Client: The target is a DUF1484 family protein from Pseudomonas, possibly a single domain of it: MSAVSLKQLHQDFAHIAADDCLPYPTAGFQHRLEQLRETHQHLNRVTGELRDVSGALDLVLQLLGTAEAQPIYPDSLHCLLGPLHEKMKRALGGLDEVV

The starting minibinder is: MSELLKEIKRVIIELKQVMLDLPDLIKEAMGGDKSDDDEKEFKKEAEELLKENKETLKKLIKLIDELLEDIDDEDDRVIKKFRKN

Backbone model:
């Protein structure tokens, strides 16, 4: 994954914009644009994963909040929450790479 | 941009802290004999923890959506600047 921090990208674009000598895009400018696009795609992917987890949590809360209470078996709750917890961990790790 | 990034980092830390209790909840669900009163209290604690996780997650998603808008705006400005040259 070629994602880089947004702080570094902002600094890189500021340095390029301050360079007075070139009227056309350079290879350095095009490389930074590609990094920005890759970072944007990475953020979109991470956001999608976080939305999936949010939707899944809504469903778990509905199950727990049902007025006609049914027993929640431990194996069922483990099967629901374990993968969600791991998915959140991965998504937050991916977000840490770029913020 | 810098203020938004700081807020996102703060909410990430908050979410990681709220997530720490999920493994304990899962472990509690797998073990332990439960009376009827203990099961009701467990269900209440689980709902409160999951609601806190969800609310923090929604806040993070909203902040990331704002960041994505700012990136789109900055990309457009940079491209326009160099096309005029």
């Amino acid at each position: 994954m070629s994602a880089v921090s947004l702080k570094q990208l902002h600094q890189d674009f500021a340095h390029i914009a301050a360079d007075d000598c070139l009227p056309y895009p350079t290879a350095g400018f095009q490389h930074r644009l590609e990094q920005l696009r890759e970072t944007h795609q990475h953020l979109n992917r991470v956001t999608g994963e976080l939305r999936d987890v949010s939707g899944a949590l809504d469903l778990v809360l509905q199950l727990l909040g049902t007025a006609e209470a049914q027993p929640i078996y431990p194996d069922s709750l483990h099967c629901l929450l374990g993968p969600l917890h791991e998915k959140m961990k991965r998504a937050l790790g991916g977000l840490d790479e770029v913020v | 941009m810098s203020e938004l990034l700081k807020e996102i980092k703060r909410v990430i830390i908050e979410l990681k802290q709220v997530m720490l209790d999920l493994p304990d909840l899962i472990k509690e669900a797998m073990g332990g004999d439960k009376s009827d009163d203990d099961e009701k209290e467990f269900k209440k604690e689980a709902e409160e923890l999951l609601k806190e996780n969800k609310e923090t997650l929604k806040k993070l998603i909203k902040l990331i959506d704002e960041l994505l808008e700012d990136i789109d705006d900055e990309d457009d400005r940079v491209i326009k600047k160099f096309r005029k040259n």

Consultant: Every structure and outcome here is a model's prediction, and none has been tested experimentally.

Client: Could I71V, in the binder's second helix, boost its predicted affinity for the target?

Consultant: No, it likely reduces binding sharply. The binder's I71 rests against the target's L6, L36 and H40, and with valine there the model cannot place the binder reliably. Valine is just one carbon smaller, so this patch seems to need isoleucine's full reach. The starting design remains our template, the best design so far, on which each step builds.

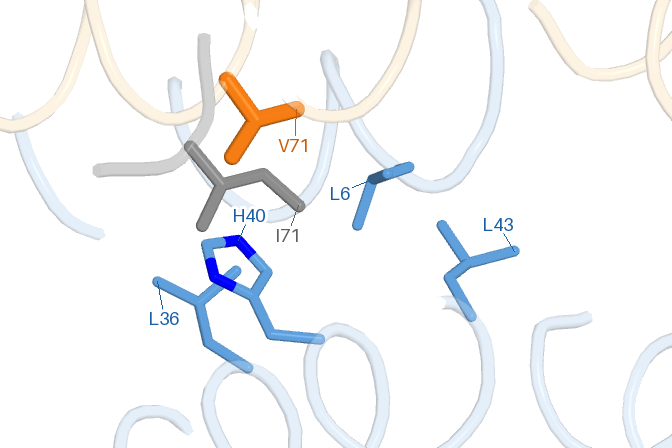
I71V beside the target's L6, L36, H40 and L43, with the old side chain gray, the new one orange and target residues blue. Dashes in these pictures mark polar contacts in a single prediction; the text follows the consensus of the predictions, so the two can differ.

Client: If L57Y and I61V were made in that same helix, would predicted binding suffer?

Consultant: Yes, it would suffer badly. The binder's L57 sits against the target's L50, V53 and S54, while I61 meets the target's L50 and R51. The variant has no dependable bound structure. Tyrosine may crowd this largely nonpolar surface, or valine may leave a gap, but the effects cannot be separated. Neither change is kept.

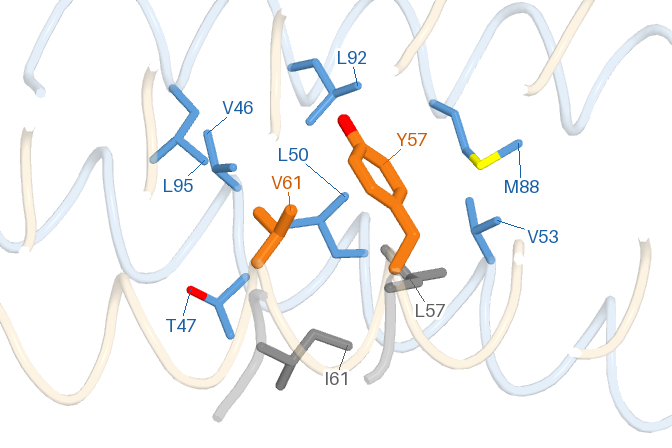
L57Y and I61V laid onto the template's pose, near target residues including T47, L50, V53 and M88.

Client: Say whether K34L, in the binder's connecting loop, and N53E, in its second helix, raise predicted binding.

Consultant: They do, by a large margin. The binder's K34 has no lasting contact, whereas leucine reaches the target's P74. N53 only grazes the target's L57 and M88; the longer glutamate lies against both and hydrogen-bonds to the target's H85. Nearby contacts shift too, with the binder's I26 moving from the target's L81 to P74 and L77. The added nonpolar contact and the hydrogen bond are both plausible contributors, and both changes enter the template.

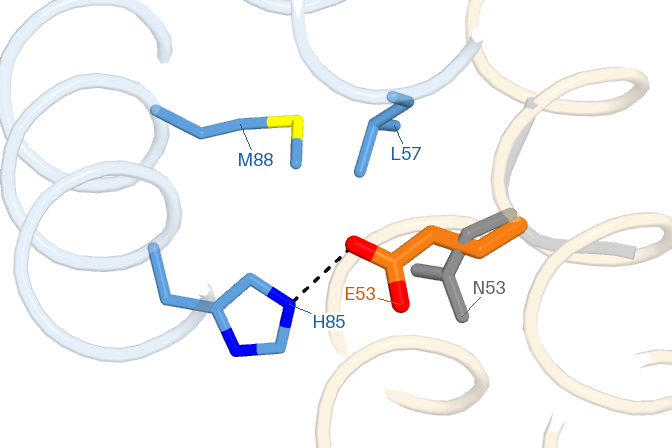
N53E with the target's L57, H85 and M88.

Client: Could L68F with F82V, both in the second helix, boost predicted affinity?

Consultant: No, they likely weaken it greatly. Phenylalanine at binder position 68 meets the same target residues as leucine: H40, L43 and N44. Valine at 82 still touches the target's F29, trading Y24 for P25. However, the binder's D72 loses its hydrogen bond to the target's H40, and I71 loses the target's L36. The larger ring may push its neighbours away, though shrinking 82 could also matter. We keep neither.

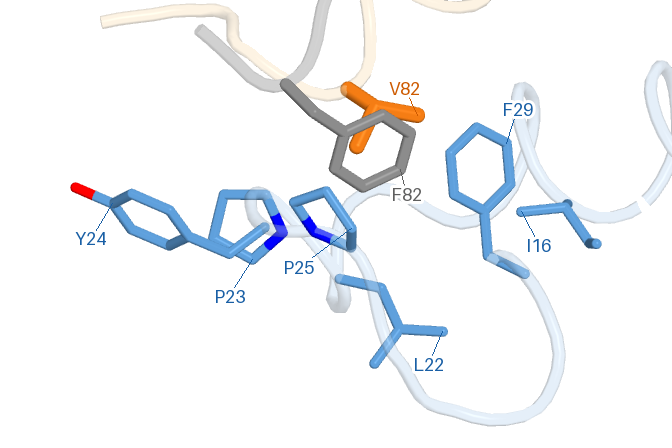
F82V among target residues including L22, Y24, P25 and F29.

Client: If L50F, E53Q and L68F were made together in that helix, would predicted binding suffer?

Consultant: Yes, severely. In the template, the binder's L50 lies on the target's V60 and L61, E53 bonds to the target's H85, and L68 covers the target's H40, L43 and N44. The variant yields no trustworthy pose. Glutamine removes the charge at 53 and both phenylalanines add bulk, so there is no single culprit to name. The template stands.

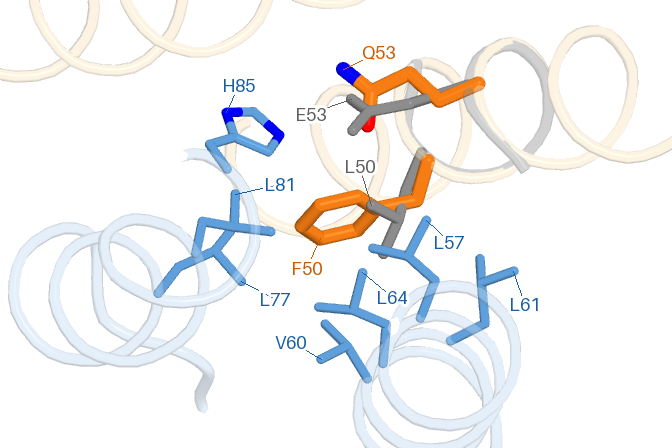
L50F and E53Q laid onto the template's pose, with target residues including L57, V60, L61 and H85.

Client: Say whether E53F alone raises predicted binding.

Consultant: It doesn't; it lowers it steeply, and the model no longer settles on a complex. The binder's E53 runs past the target's L57 and M88 to bond with H85. Phenylalanine is nonpolar like the first two, but it is wide and cannot make that hydrogen bond. This suggests the site wants a slender side chain with a polar tip. E53 stays.

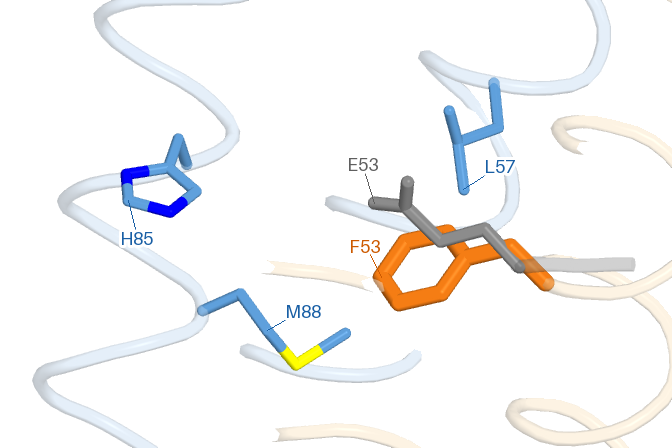
E53F next to the target's L57, H85 and M88.

Client: Could E53S, I61E and E74T, all in the second helix, boost predicted affinity?

Consultant: No, they likely reduce it drastically, with no reliable pose to inspect. Serine at binder position 53 is probably too short to reach the target's H85. Glutamate at 61 puts a charge where isoleucine covers the target's L50, although the target's R51 is close by. The binder's E74 only brushes the target's H10, making it a less obvious suspect. All are discarded.

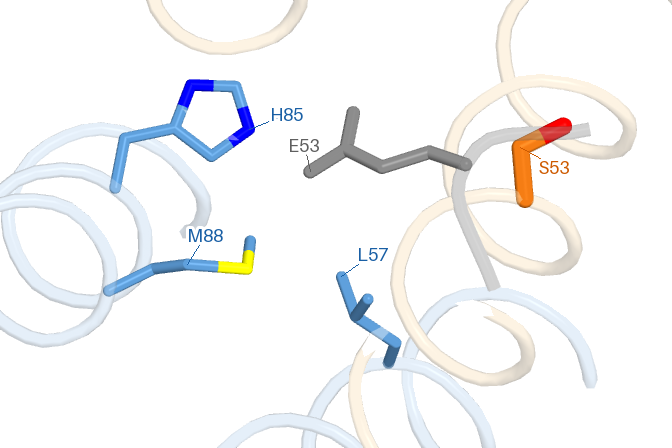
E53S laid onto the template's pose, by the target's L57, H85 and M88.

Client: If A29P were made at the end of the first helix, would predicted binding suffer?

Consultant: No, it would hold about steady. The binder's A29 touches the target's P74, while proline makes no consistent contact. The binder's K43 also loses a hydrogen bond to the backbone of the target's L64. Proline disrupts helices, but is presumably tolerated here because the helix is ending anyway. With no clear gain, the template keeps alanine.

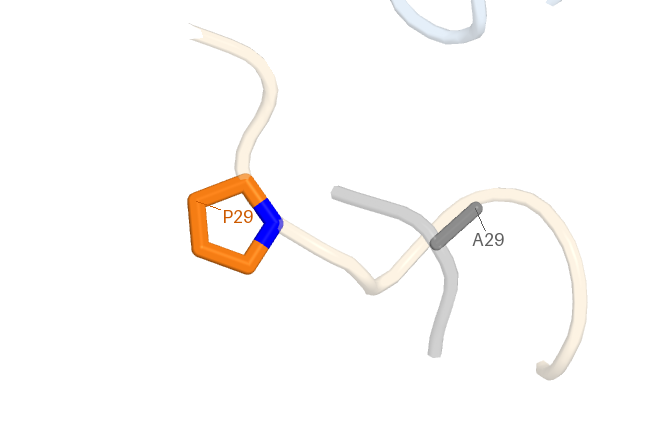
A29P, with the old binder laid onto the new pose and no target residue near enough to draw.

Client: Say whether K51Y and F82Y, in the second helix, raise predicted binding.

Consultant: They don't; it is roughly flat. Tyrosine at binder position 51 leans on the target's L61, as lysine does. At 82 it retains the target's F29 and exchanges Y24 for P25. Both replacements largely repeat existing contacts, which may be why little changes. Neither is adopted.

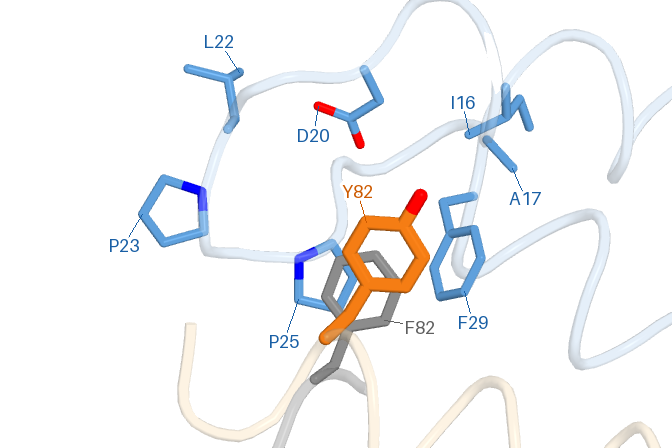
F82Y surrounded by target residues including L22, P23, P25 and F29.

Client: Could D75I, late in the second helix, boost predicted affinity?

Consultant: Yes, it likely boosts binding. The binder's D75 forms a salt bridge with the target's R37. Isoleucine gives that up but packs against the target's L33, L36 and R37, and the binder's E74 gains a hydrogen bond to the target's H10. Covering leucines is apparently worth more here than a charge pair, which water can compete with. D75I joins the template.

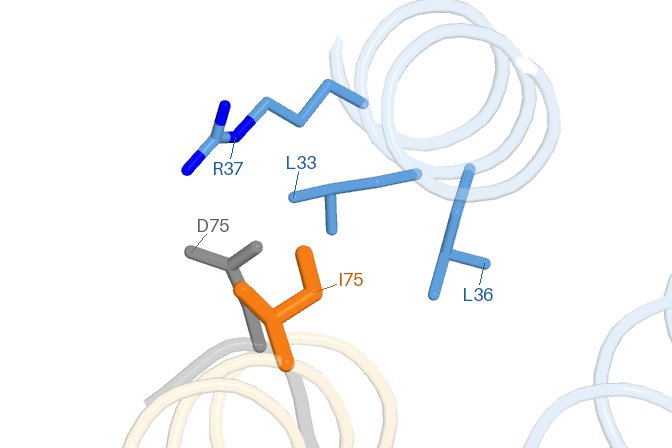
D75I against the target's L33, L36 and R37.

Client: If L5M in the first helix were combined with E47Y and K81E in the second, would predicted binding suffer?

Consultant: No, it would actually improve. The binder's E47 hardly reaches the target's L61, L64 and G65, whereas tyrosine lies across them. Methionine at 5 keeps the target's V99 but loses L6, and glutamate at 81 drops lysine's hydrogen bond to the backbone of the target's A17. A flat ring suits a surface of leucines and glycine, making E47Y an appealing explanation, but it is not isolated. All three go into the template.

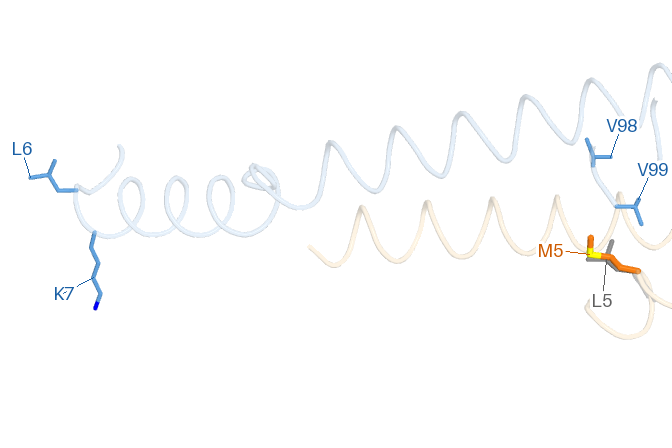
L5M near the target's L6, K7, V98 and V99.

Client: Say whether E39L, early in the second helix, raises predicted binding.

Consultant: It doesn't; binding stays about level. The binder's E39 contacts the target's P71 and Y73 and hydrogen-bonds to the backbone of I72. Leucine preserves the packing but cannot form that bond, while the binder's K43 gains one to the target's T66. These may offset each other. The template retains E39.

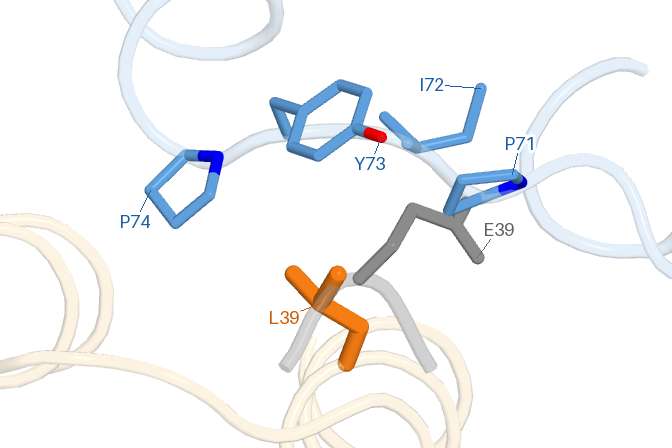
E39L along the target's P71, I72, Y73 and P74.

Client: Could A29M and M30L, where the first helix turns into the loop, plus N85I at the binder's tail, boost predicted affinity?

Consultant: No, binding likely stays much the same. Binder positions 29 and 30 still touch the target's P74, and L30 adds the target's D75. N85 only skims the target's C21, while isoleucine reaches Y24 and F29. Meanwhile, the binder's E39 loses its backbone hydrogen bond. The new contacts lie at the ends of the interface, where they may be too exposed to add much. None is carried forward.

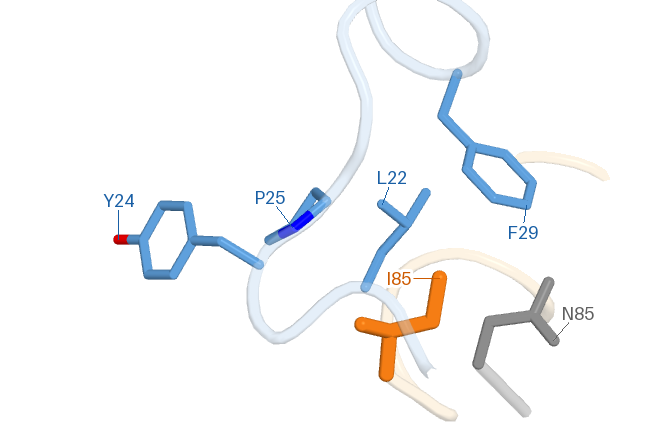
N85I beside the target's L22, Y24, P25 and F29.

Client: If A46R and L50F were made in the second helix, would predicted binding suffer?

Consultant: No, it would remain about even. Arginine at binder position 46 keeps alanine's contact with the target's L64, adds L77 and bonds to the backbone of I72. Phenylalanine at 50 extends beyond the target's V60 and L61 to L57, L64, L77 and L81. Yet the binder's L22, L34 and E39 each lose a contact, so the bulk may simply redistribute the packing. F50 can evidently fit, at least alongside R46, but the template is unchanged.

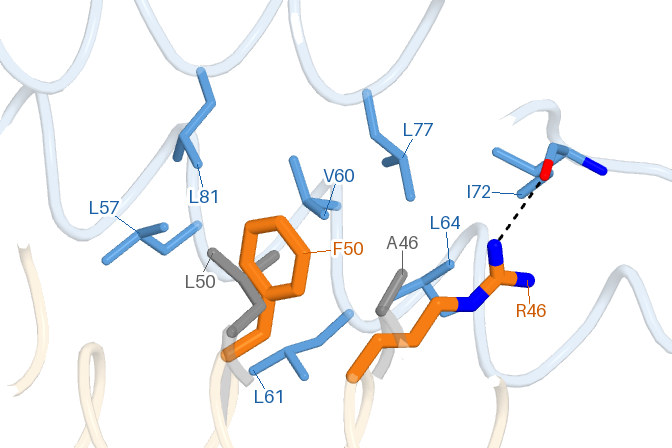
L50F and A46R among target residues including V60, L61, L64, I72, L77 and L81.

Client: Say whether K16E in the first helix and M30Q in the loop raise predicted binding.

Consultant: They don't; it hardly moves. The binder's K16 rests on the target's L92 and pairs with D96; glutamate loses the salt bridge and scarcely meets L92. Glutamine at 30 exchanges contact with the target's P74 for a hydrogen bond to the target's D75. Either the salt bridge contributes little or the new bond compensates. Both are left out.

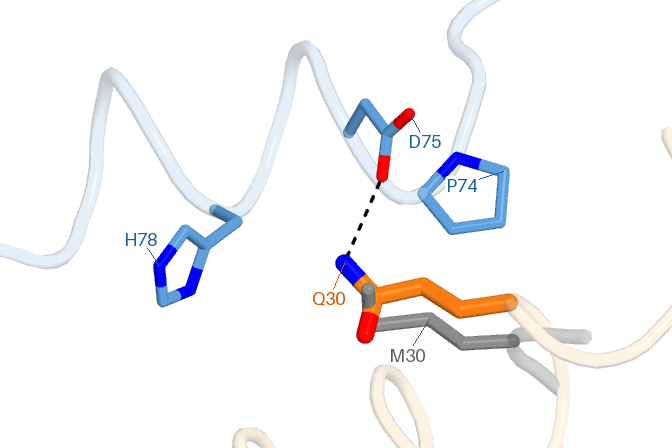
M30Q by the target's P74, D75 and H78.

Client: Could D65A, I75V and F82L, in the second helix, boost predicted affinity?

Consultant: No, binding is likely about unchanged. Alanine at binder position 65 abandons the salt bridge to the target's R51. Valine at 75 still covers the target's L33 and L36 and also touches R37, while leucine at 82 keeps the target's F29, swapping L22 for T26. The main nonpolar contacts survive, which may explain the tolerance. We keep the template.

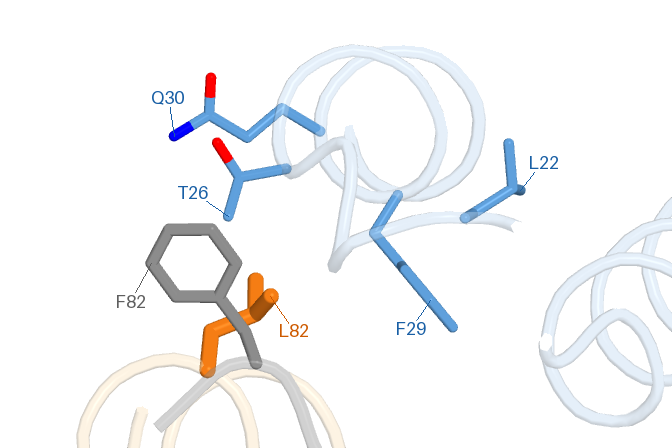
F82L with the target's L22, T26, F29 and Q30.

Client: Which design is best overall?

Consultant: The one carrying L5M, K34L, E47Y, N53E, D75I and K81E. It has a confidently modelled interface and is predicted to bind far better than the start: MSELMKEIKRVIIELKQVMLDLPDLIKEAMGGDLSDDDEKEFKKEAYELLKEEKETLKKLIKLIDELLEDIDDEIDRVIKEFRKN

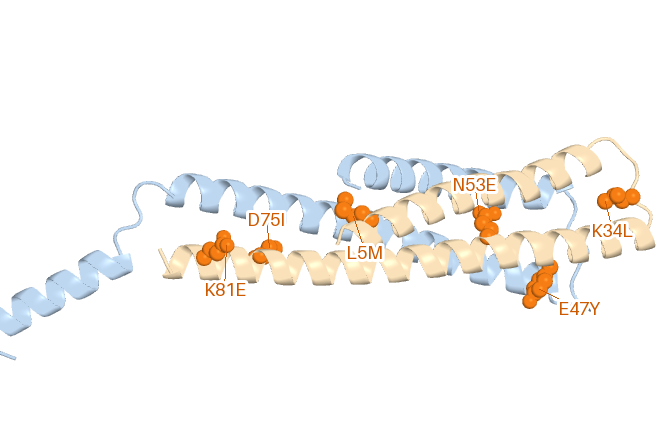
The whole final complex, with the target pale blue, the binder pale orange and side chains that differ from the start as orange spheres.

Client: What does this target want from a binder?

Consultant: The predictions favor long helices presenting a nonpolar face. On the binder's first helix, I12, L15, M19, L22 and I26 follow the target from L95 to P74. On the second, L57 and I61 cover the target's L50, while L68 and I71 flank the target's H40. Full-length isoleucine is preferred at 71, and a branched nonpolar side chain at 75, facing the target's L33 and L36. Glutamate at 53 supplies a polar tip for the target's H85. Leucine at 34 and tyrosine at 47 belong to improved combinations, though neither is assessed alone.

The predictions argue against valine at binder position 71 and phenylalanine at 53. They also suggest caution with other replacements at 53 and with changes at 57, 61 and 68, though that evidence comes from combinations. Positions 29, 30 and 39 are more forgiving, 82 accepts tyrosine or leucine, and the salt bridges from 16 and 65 appear dispensable in the variants examined.